Side chains at the interface of a minibinder and an HxlR-type protein

The surface covered by the binder combined a helix and neighbouring strands, with positively charged side chains around a small nonpolar patch. It belonged to the HTH hxlR-type domain-containing protein of Thermogymnomonas acidicola, and the 73-residue minibinder met it mainly through its own first helix.

Target sequence: MRGSREKSCYVEFEGTQVCIDPFLPGLRVLGLKYSAQILILLGKDIGIRNFNEISRDIPEAGRVLLASRLRDLEKQGLIERRAEGGHIQYSLTEKGRLVREALIRLIMVL

Starting binder sequence: HMSPAEIEEKIKVFIDLVFNAENDAQMDEVIEEIVDFFLDSPDAFELFIERLEQTPKAKYAGRFRARSRAKRQ

Co-folded model of the target and the binder:
Amino acid sequence: MRGSREKSCYVEFEGTQVCIDPFLPGLRVLGLKYSAQILILLGKDIGIRNFNEISRDIPEAGRVLLASRLRDLEKQGLIERRAEGGHIQYSLTEKGRLVREALIRLIMVL
Amino acid sequence: HMSPAEIEEKIKVFIDLVFNAENDAQMDEVIEEIVDFFLDSPDAFELFIERLEQTPKAKYAGRFRARSRAKRQ
Repeated sequence: MRGSREKSCYVEFEGTQVCIDPFLPGLRVLGLKYSAQILILLGKDIGIRNFNEISRDIPEAGRVLLASRLRDLEKQGLIERRAEGGHIQYSLTEKGRLVREALIRLIMVL
Repeated sequence: HMSPAEIEEKIKVFIDLVFNAENDAQMDEVIEEIVDFFLDSPDAFELFIERLEQTPKAKYAGRFRARSRAKRQ
């Protein structure tokens, strides 16, 4: 039996009610330009890239927008940003690897 | 129409752009873009410079200030 508040954000998942509202900020970021492309790129090979390597693989992205998106993904815990010695490198977090895997599966059925 | 929080986030993005520049040509483009962005917001520009001066890229602060001064004439 569900209360009226549970109906607005809740879905059934594996026999329980899960409110989706806490997940919406991350989902929104995933829907922004270049989010999925960055996550897919960062999972290839060694999985560590500097900004210019990412920029070369997404040449249509403007520099400010790309840097902003990388910060958005970091805030969602999907990528790790390491600034050492005046250089920045990006890699997936464990959460980011799981999201990348799900994104690839999603793309395969579109 | 940026909130103070949005300005702080933009400063972080701009600091990353300074770190990401690989040569003088890229740095000149970054300086131009950031100075233009803050042209109507001198307090925010100064905050950006203060943050930049706390990084290994502090040496560029003078170039930012000089370009800002030139654009205000």

None of these binders was made or assayed, so all structures and binding effects are predictions. Each variant was compared with the parent sequence, meaning the best design up to that point, and its changes were kept only where stated.

The first variant combined V13D and V30K. Binder Val13 had rested against target Ala67, Ser68 and Arg71, while Val30, in the binder's second helix, only grazed target Arg63. Computed binding went down sharply, and the model could not place the binder reliably. Burying a carboxylate where valine had been was a plausible cause, though the lysine may have contributed.

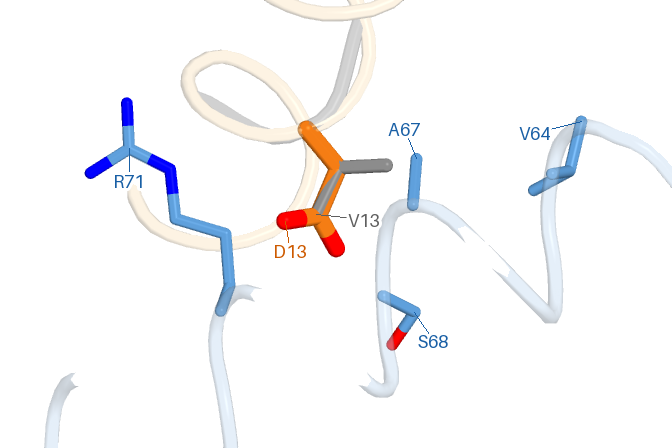
V13D overlaid on the parent pose near target Ala67, Ser68 and Arg71, with the old side chain gray, the new one orange and target residues blue. Throughout, dashed lines are the polar contacts of just the one model drawn; the text goes by what most predictions agree on, which may be fewer bonds.

N20D and E33D altered binder Asn20, which touched target Phe51 and made a backbone hydrogen bond to Asn52, and binder Glu33, which lay against target Val64. The pair was predicted to boost binding greatly and entered the parent sequence. Asp20 kept the Phe51 contact, formed a salt bridge with target Arg81 and hydrogen-bonded to target Tyr90, while Asp33 paired with target Arg63. Matching carboxylates to arginines probably explained the gain, although neither change was assessed alone.

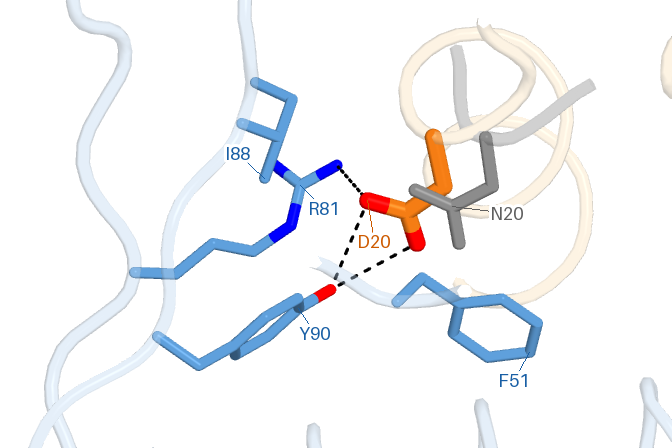
N20D among target Phe51, Arg81, Ile88 and Tyr90.

F19A removed a binder ring that brushed target Arg81 and Ile88, and Q26W replaced a glutamine hydrogen-bonded to target Asn52. This variant was predicted to bind more weakly. Trp26 leaned on target Phe51 and Asn52 without that hydrogen bond, and binder Leu17 lost contact with target Val64. The added bulk apparently did not repay those losses.

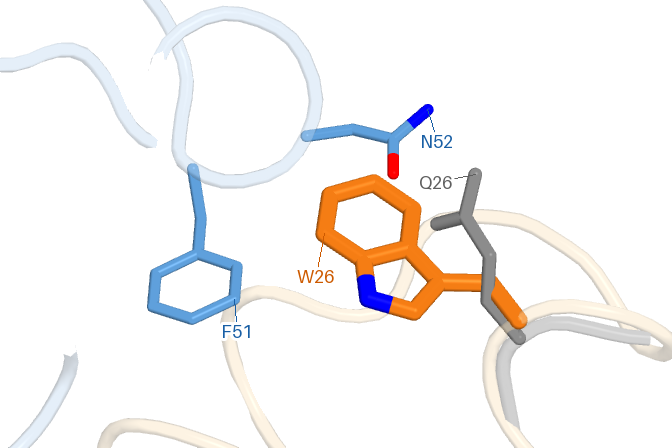
Q26W beside target Phe51 and Asn52.

Next came L17K with F19N. Binder Leu17 had nestled among target Phe51, Arg63, Val64 and Ala67, whereas binder Phe19 hardly reached the target. The predicted loss was large, and no dependable complex emerged. Lysine would have brought a positive charge into a mostly nonpolar site beside an arginine, a likely source of trouble.

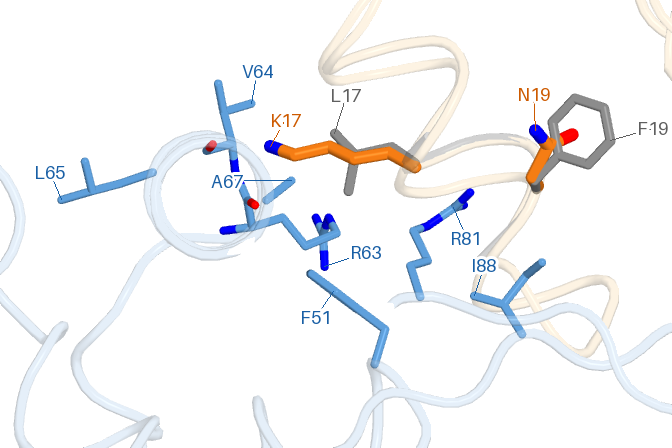
L17K and F19N overlaid on the parent pose near target Phe51, Arg63, Val64 and Arg81.

F14V shrank a binder side chain touching target Val64, while E22S replaced a loop glutamate hydrogen-bonded to target His87. Together they were predicted to be roughly neutral. Ser22 made no lasting contact, but Val14 still reached Val64, now joined by binder Phe37. Either the loop bond mattered little or new contacts offset its loss.

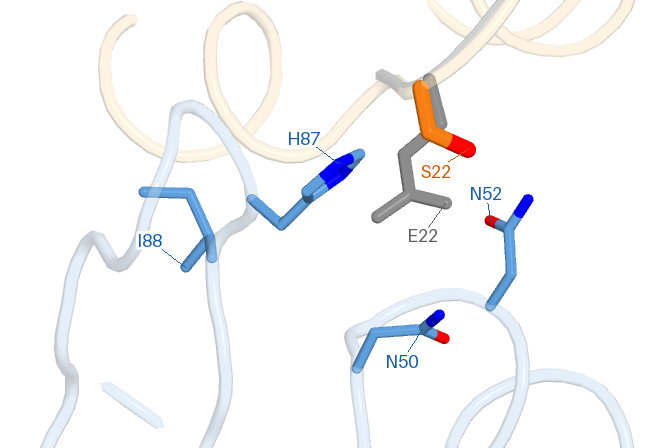
E22S with target Asn50, Asn52, His87 and Ile88.

V13Q and D20Y changed the valine beside target Ala67 and Ser68 and the aspartate linked to target Arg81 and Tyr90. Computed binding fell steeply, leaving the binder's position uncertain. Tyrosine could not have preserved the salt bridge, and glutamine may have been too long and polar for the valine's place.

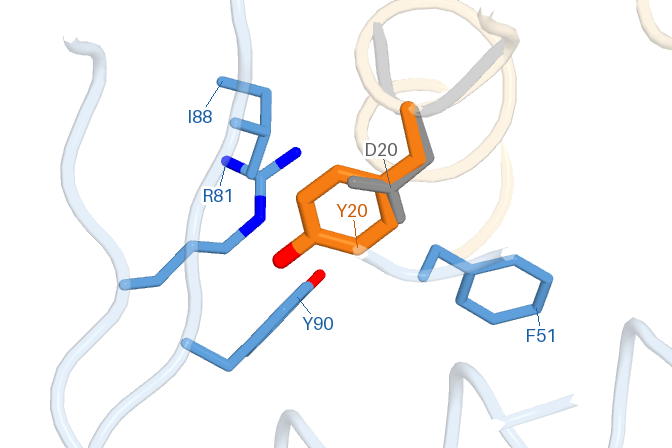
D20Y overlaid on the parent pose near target Phe51, Arg81 and Tyr90.

In another variant, D16F replaced the binder aspartate bridging target Arg71 and Arg81, and E29Q neutralized a partner of target Arg63. The combination was predicted to be strongly deleterious. No trustworthy arrangement was found, but withdrawing negative charge from these arginines offered a reasonable explanation.

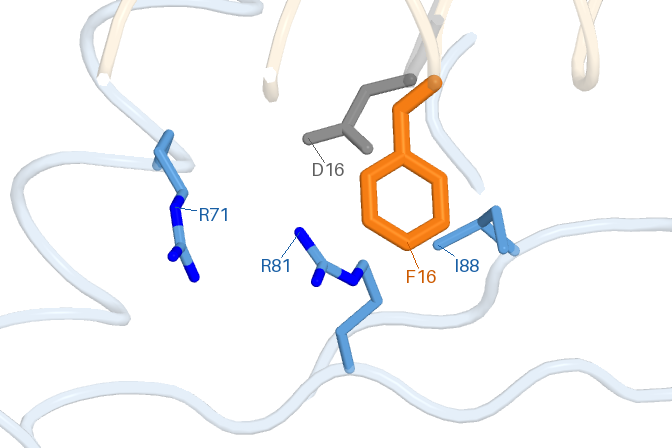
D16F with target Arg71, Arg81 and Ile88.

L17W and Q26Y put aromatic rings in place of the leucine on the target's nonpolar patch and the glutamine bonded to target Asn52. The binder was predicted to hold far more weakly, and its placement was unresolved. Tryptophan is hydrophobic, but it was perhaps too large for the space that leucine filled.

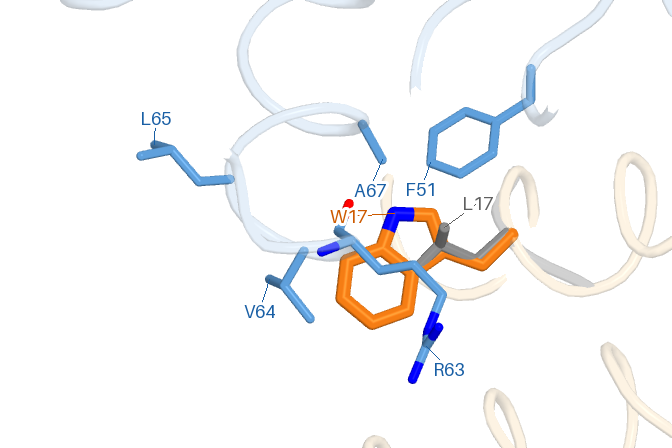
L17W overlaid on the parent pose near target Phe51, Arg63, Val64 and Ala67.

L17F placed a smaller ring at the same leucine site, while F19W enlarged the binder residue skimming target Arg81 and Ile88. A large predicted loss followed, with no credible docking. The patch may have needed leucine's branched shape as well as its hydrophobicity, although the tryptophan could have shared the blame.

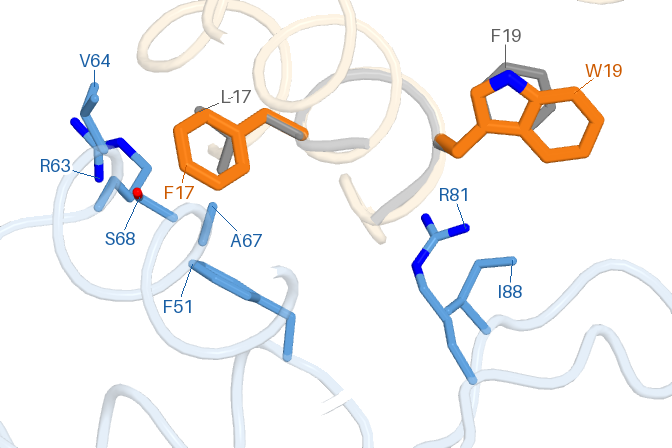
L17F and F19W overlaid on the parent pose near target Phe51, Val64, Arg81 and Ile88.

K12A removed a binder lysine lying against the like-charged target Arg71, and F19E replaced the ring loosely adjoining target Arg81 and Ile88. Computed binding went up, and both changes joined the parent sequence. Ala12 still touched Arg71, while Glu19 formed a salt bridge with Arg81 and rested on Ile88. Relief of repulsion, the new ion pair, or both could have been responsible.

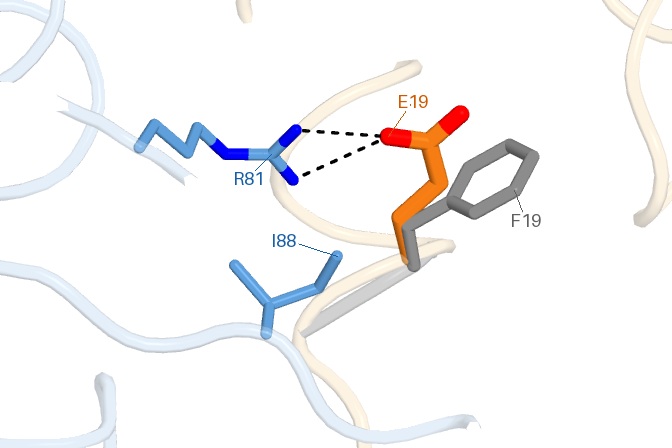
F19E beside target Arg81 and Ile88.

A12G and A25G each deleted a methyl group from a binder helix, the first touching target Arg71 and the second lacking a regular partner. Predicted binding was essentially unchanged, so the alanines stayed. Gly12 made a backbone hydrogen bond to Arg71, and Gly25 remained unengaged. Neither methyl group seemed essential.

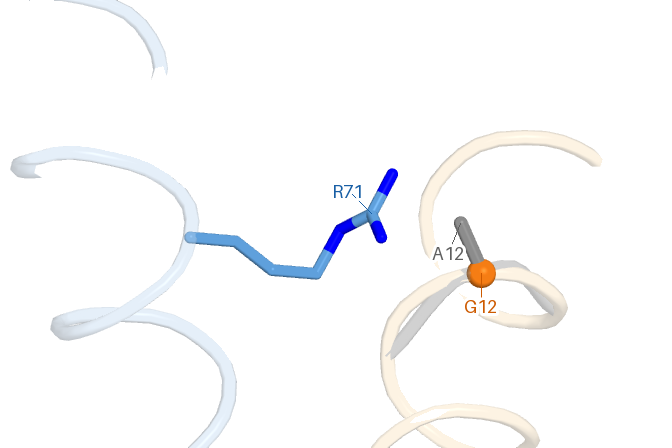
A12G next to target Arg71.

I34T and E46D lay in the binder's second and third helices, where neither original residue consistently met the target. They were predicted to be beneficial and were carried forward. The new residues also stayed off the interface, although binder Glu29 now lay against target Arg63 and binder Asp16 was no longer close to the like-charged target Glu74. These indirect shifts did not clearly explain the gain.

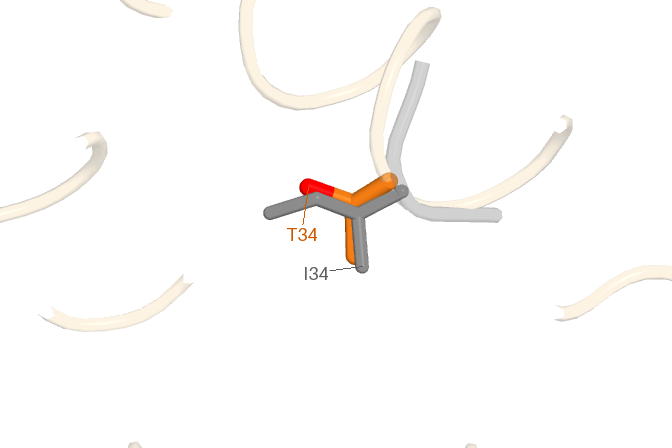
I34T, with no target residue near enough to draw.

V13F enlarged the binder residue against target Ala67, Ser68 and Arg71, while L17V shortened its neighbour on the nonpolar patch. This was predicted to diminish binding greatly. The binder shifted, with Phe13 reaching target Leu70, Glu74, Arg81 and Tyr90. Val17 lacked leucine's contacts with target Val64 and Ala67, and binder Asp16 lost its salt bridge to Arg71. The ring's wider reach apparently came at the expense of the surrounding fit.

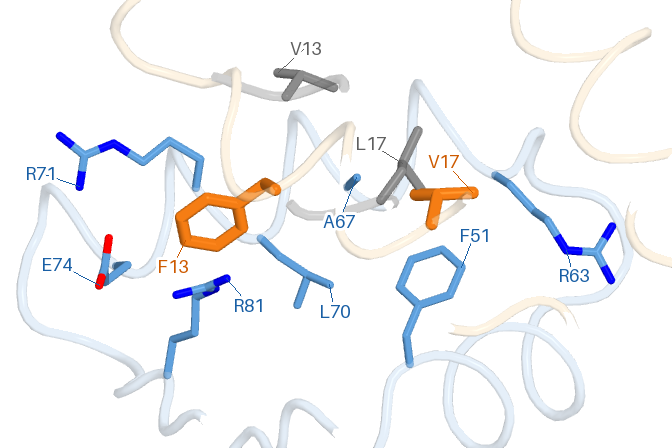
V13F and L17V with target Phe51, Arg63, Leu70, Arg71 and Arg81.

A12R replaced the alanine touching target Arg71, and D16E lengthened the aspartate paired with target Arg71 and Arg81. Computed binding dropped a long way. Arg12 set a positive charge beside Arg71, and Glu16 made neither salt bridge, only brushing Arg81. Repulsion and a misplaced carboxylate probably both counted, since keeping a charge does not guarantee keeping its geometry.

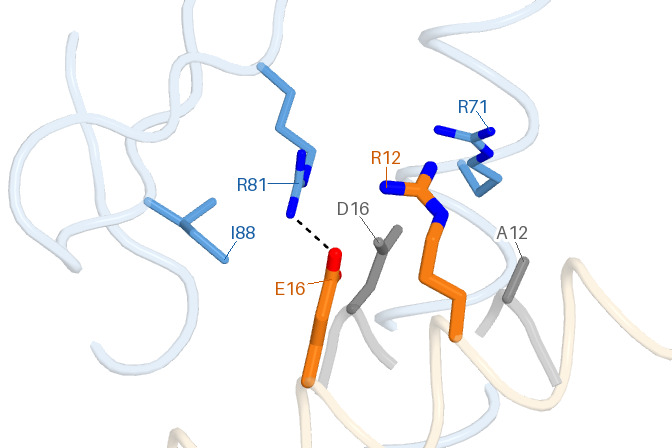
D16E and A12R near target Arg71, Arg81 and Ile88.

With L17D and D33T, the binder gave up its leucine among target Phe51, Arg63, Val64 and Ala67, along with an aspartate paired with Arg63. Much weaker binding was predicted, without a well-defined complex. Even near an arginine, a carboxylate seemed a poor substitute for nonpolar bulk, and threonine could not supply the missing ion pair.

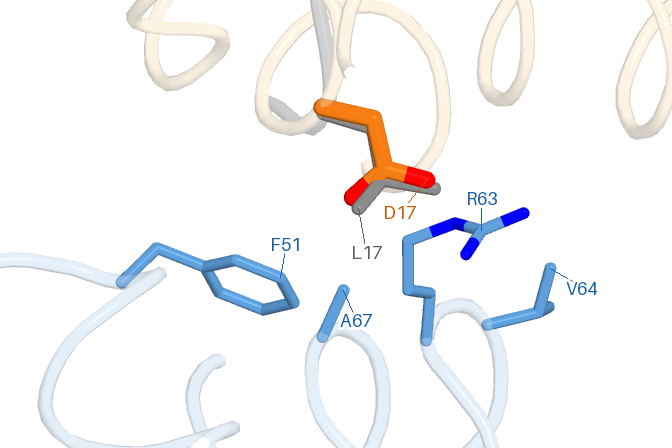
L17D overlaid on the parent pose near target Phe51, Arg63, Val64 and Ala67.

E9D and E19D shortened two binder glutamates. Glu9 had formed salt bridges with target Arg71 and Lys75, and Glu19 with target Arg81. The result was a predicted loss. Asp9 retained only the Lys75 bridge and Asp19 scarcely met the target, suggesting that glutamate's extra methylene supplied useful reach.

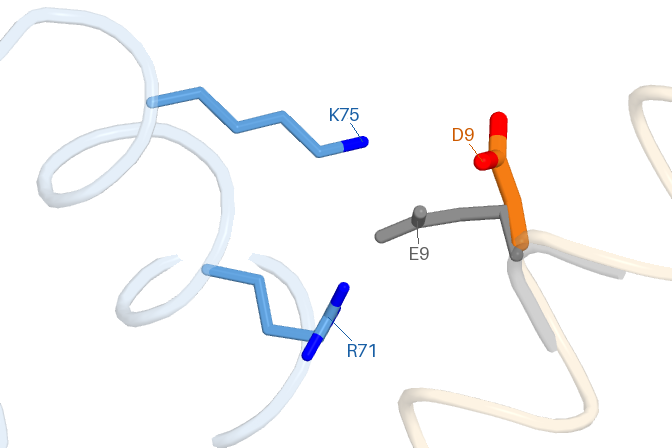
E9D with target Arg71 and Lys75.

V13I added a carbon to the valine against target Ala67, Ser68 and Arg71, and E22Y replaced the hydrogen-bonding partner of target His87. Computed binding declined. Ile13 no longer touched Ala67, and Tyr22 found no stable partner. Because an earlier variant had tolerated losing the His87 bond, a poorer fit of isoleucine was a plausible, though unproven, cause.

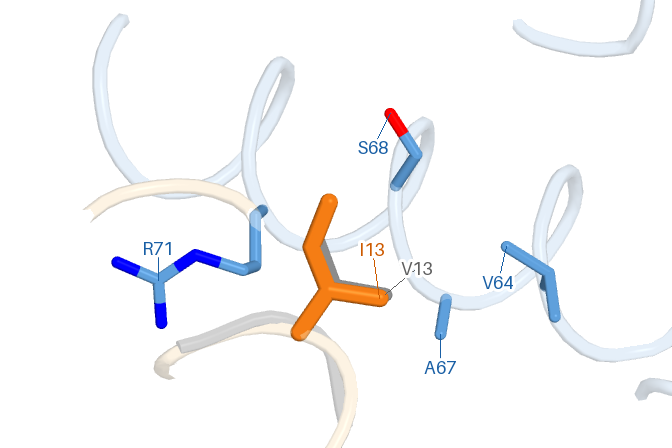
V13I among target Val64, Ala67, Ser68 and Arg71.

D16W and D20L substituted hydrophobic residues for the binder aspartates that together engaged target Arg71, Arg81, Phe51 and Tyr90. They were predicted to be severely deleterious, and the binder could not be positioned with any certainty. Neither side chain could form a salt bridge, which likely left the arginines poorly compensated.

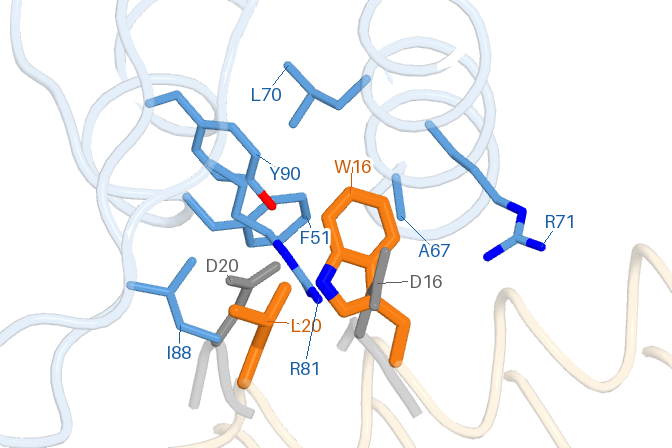
D16W and D20L with target Phe51, Arg71, Arg81 and Tyr90.

The best design overall carried K12A, F19E, N20D, E33D, I34T and E46D. It was predicted to bind far more tightly than the starting binder, through a confidently modelled interface.

Final binder sequence: HMSPAEIEEKIAVFIDLVEDAENDAQMDEVIEDTVDFFLDSPDAFDLFIERLEQTPKAKYAGRFRARSRAKRQ

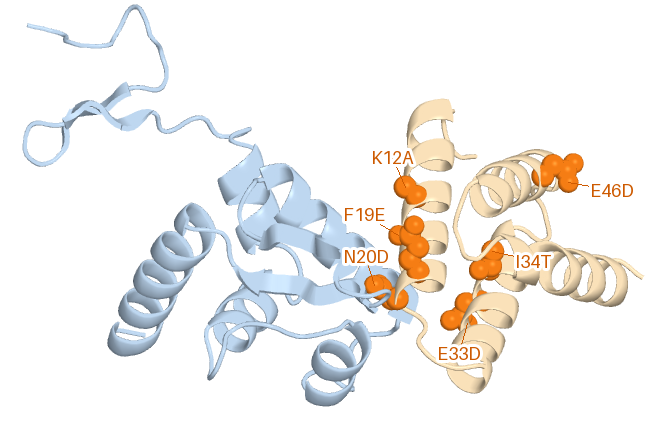
The final complex, with the target pale blue, the binder pale orange and side chains that differ from the start as orange spheres.

Taken together, the predictions favored a compact nonpolar centre bordered by acidic side chains, although paired changes left individual contributions uncertain. At the centre, binder Val13 suited target Ala67 and Ser68, and binder Leu17 suited the patch around target Phe51 and Val64. At the border, the favored binder had short aspartates at 16 and 20 and longer glutamates at 9 and 19, together engaging target Arg71, Lys75, Arg81 and Tyr90. Binder Glu29 and Asp33 met target Arg63, and binder Gln26 hydrogen-bonded to target Asn52.

The predictions also favored a small, uncharged residue at binder position 12, while positions 14, 22 and 25 showed some tolerance. They disfavored variants that put positive charge beside target Arg71, altered the size or polarity of binder Val13 or Leu17, or removed or resized the carboxylates facing target Arg71 and Arg81.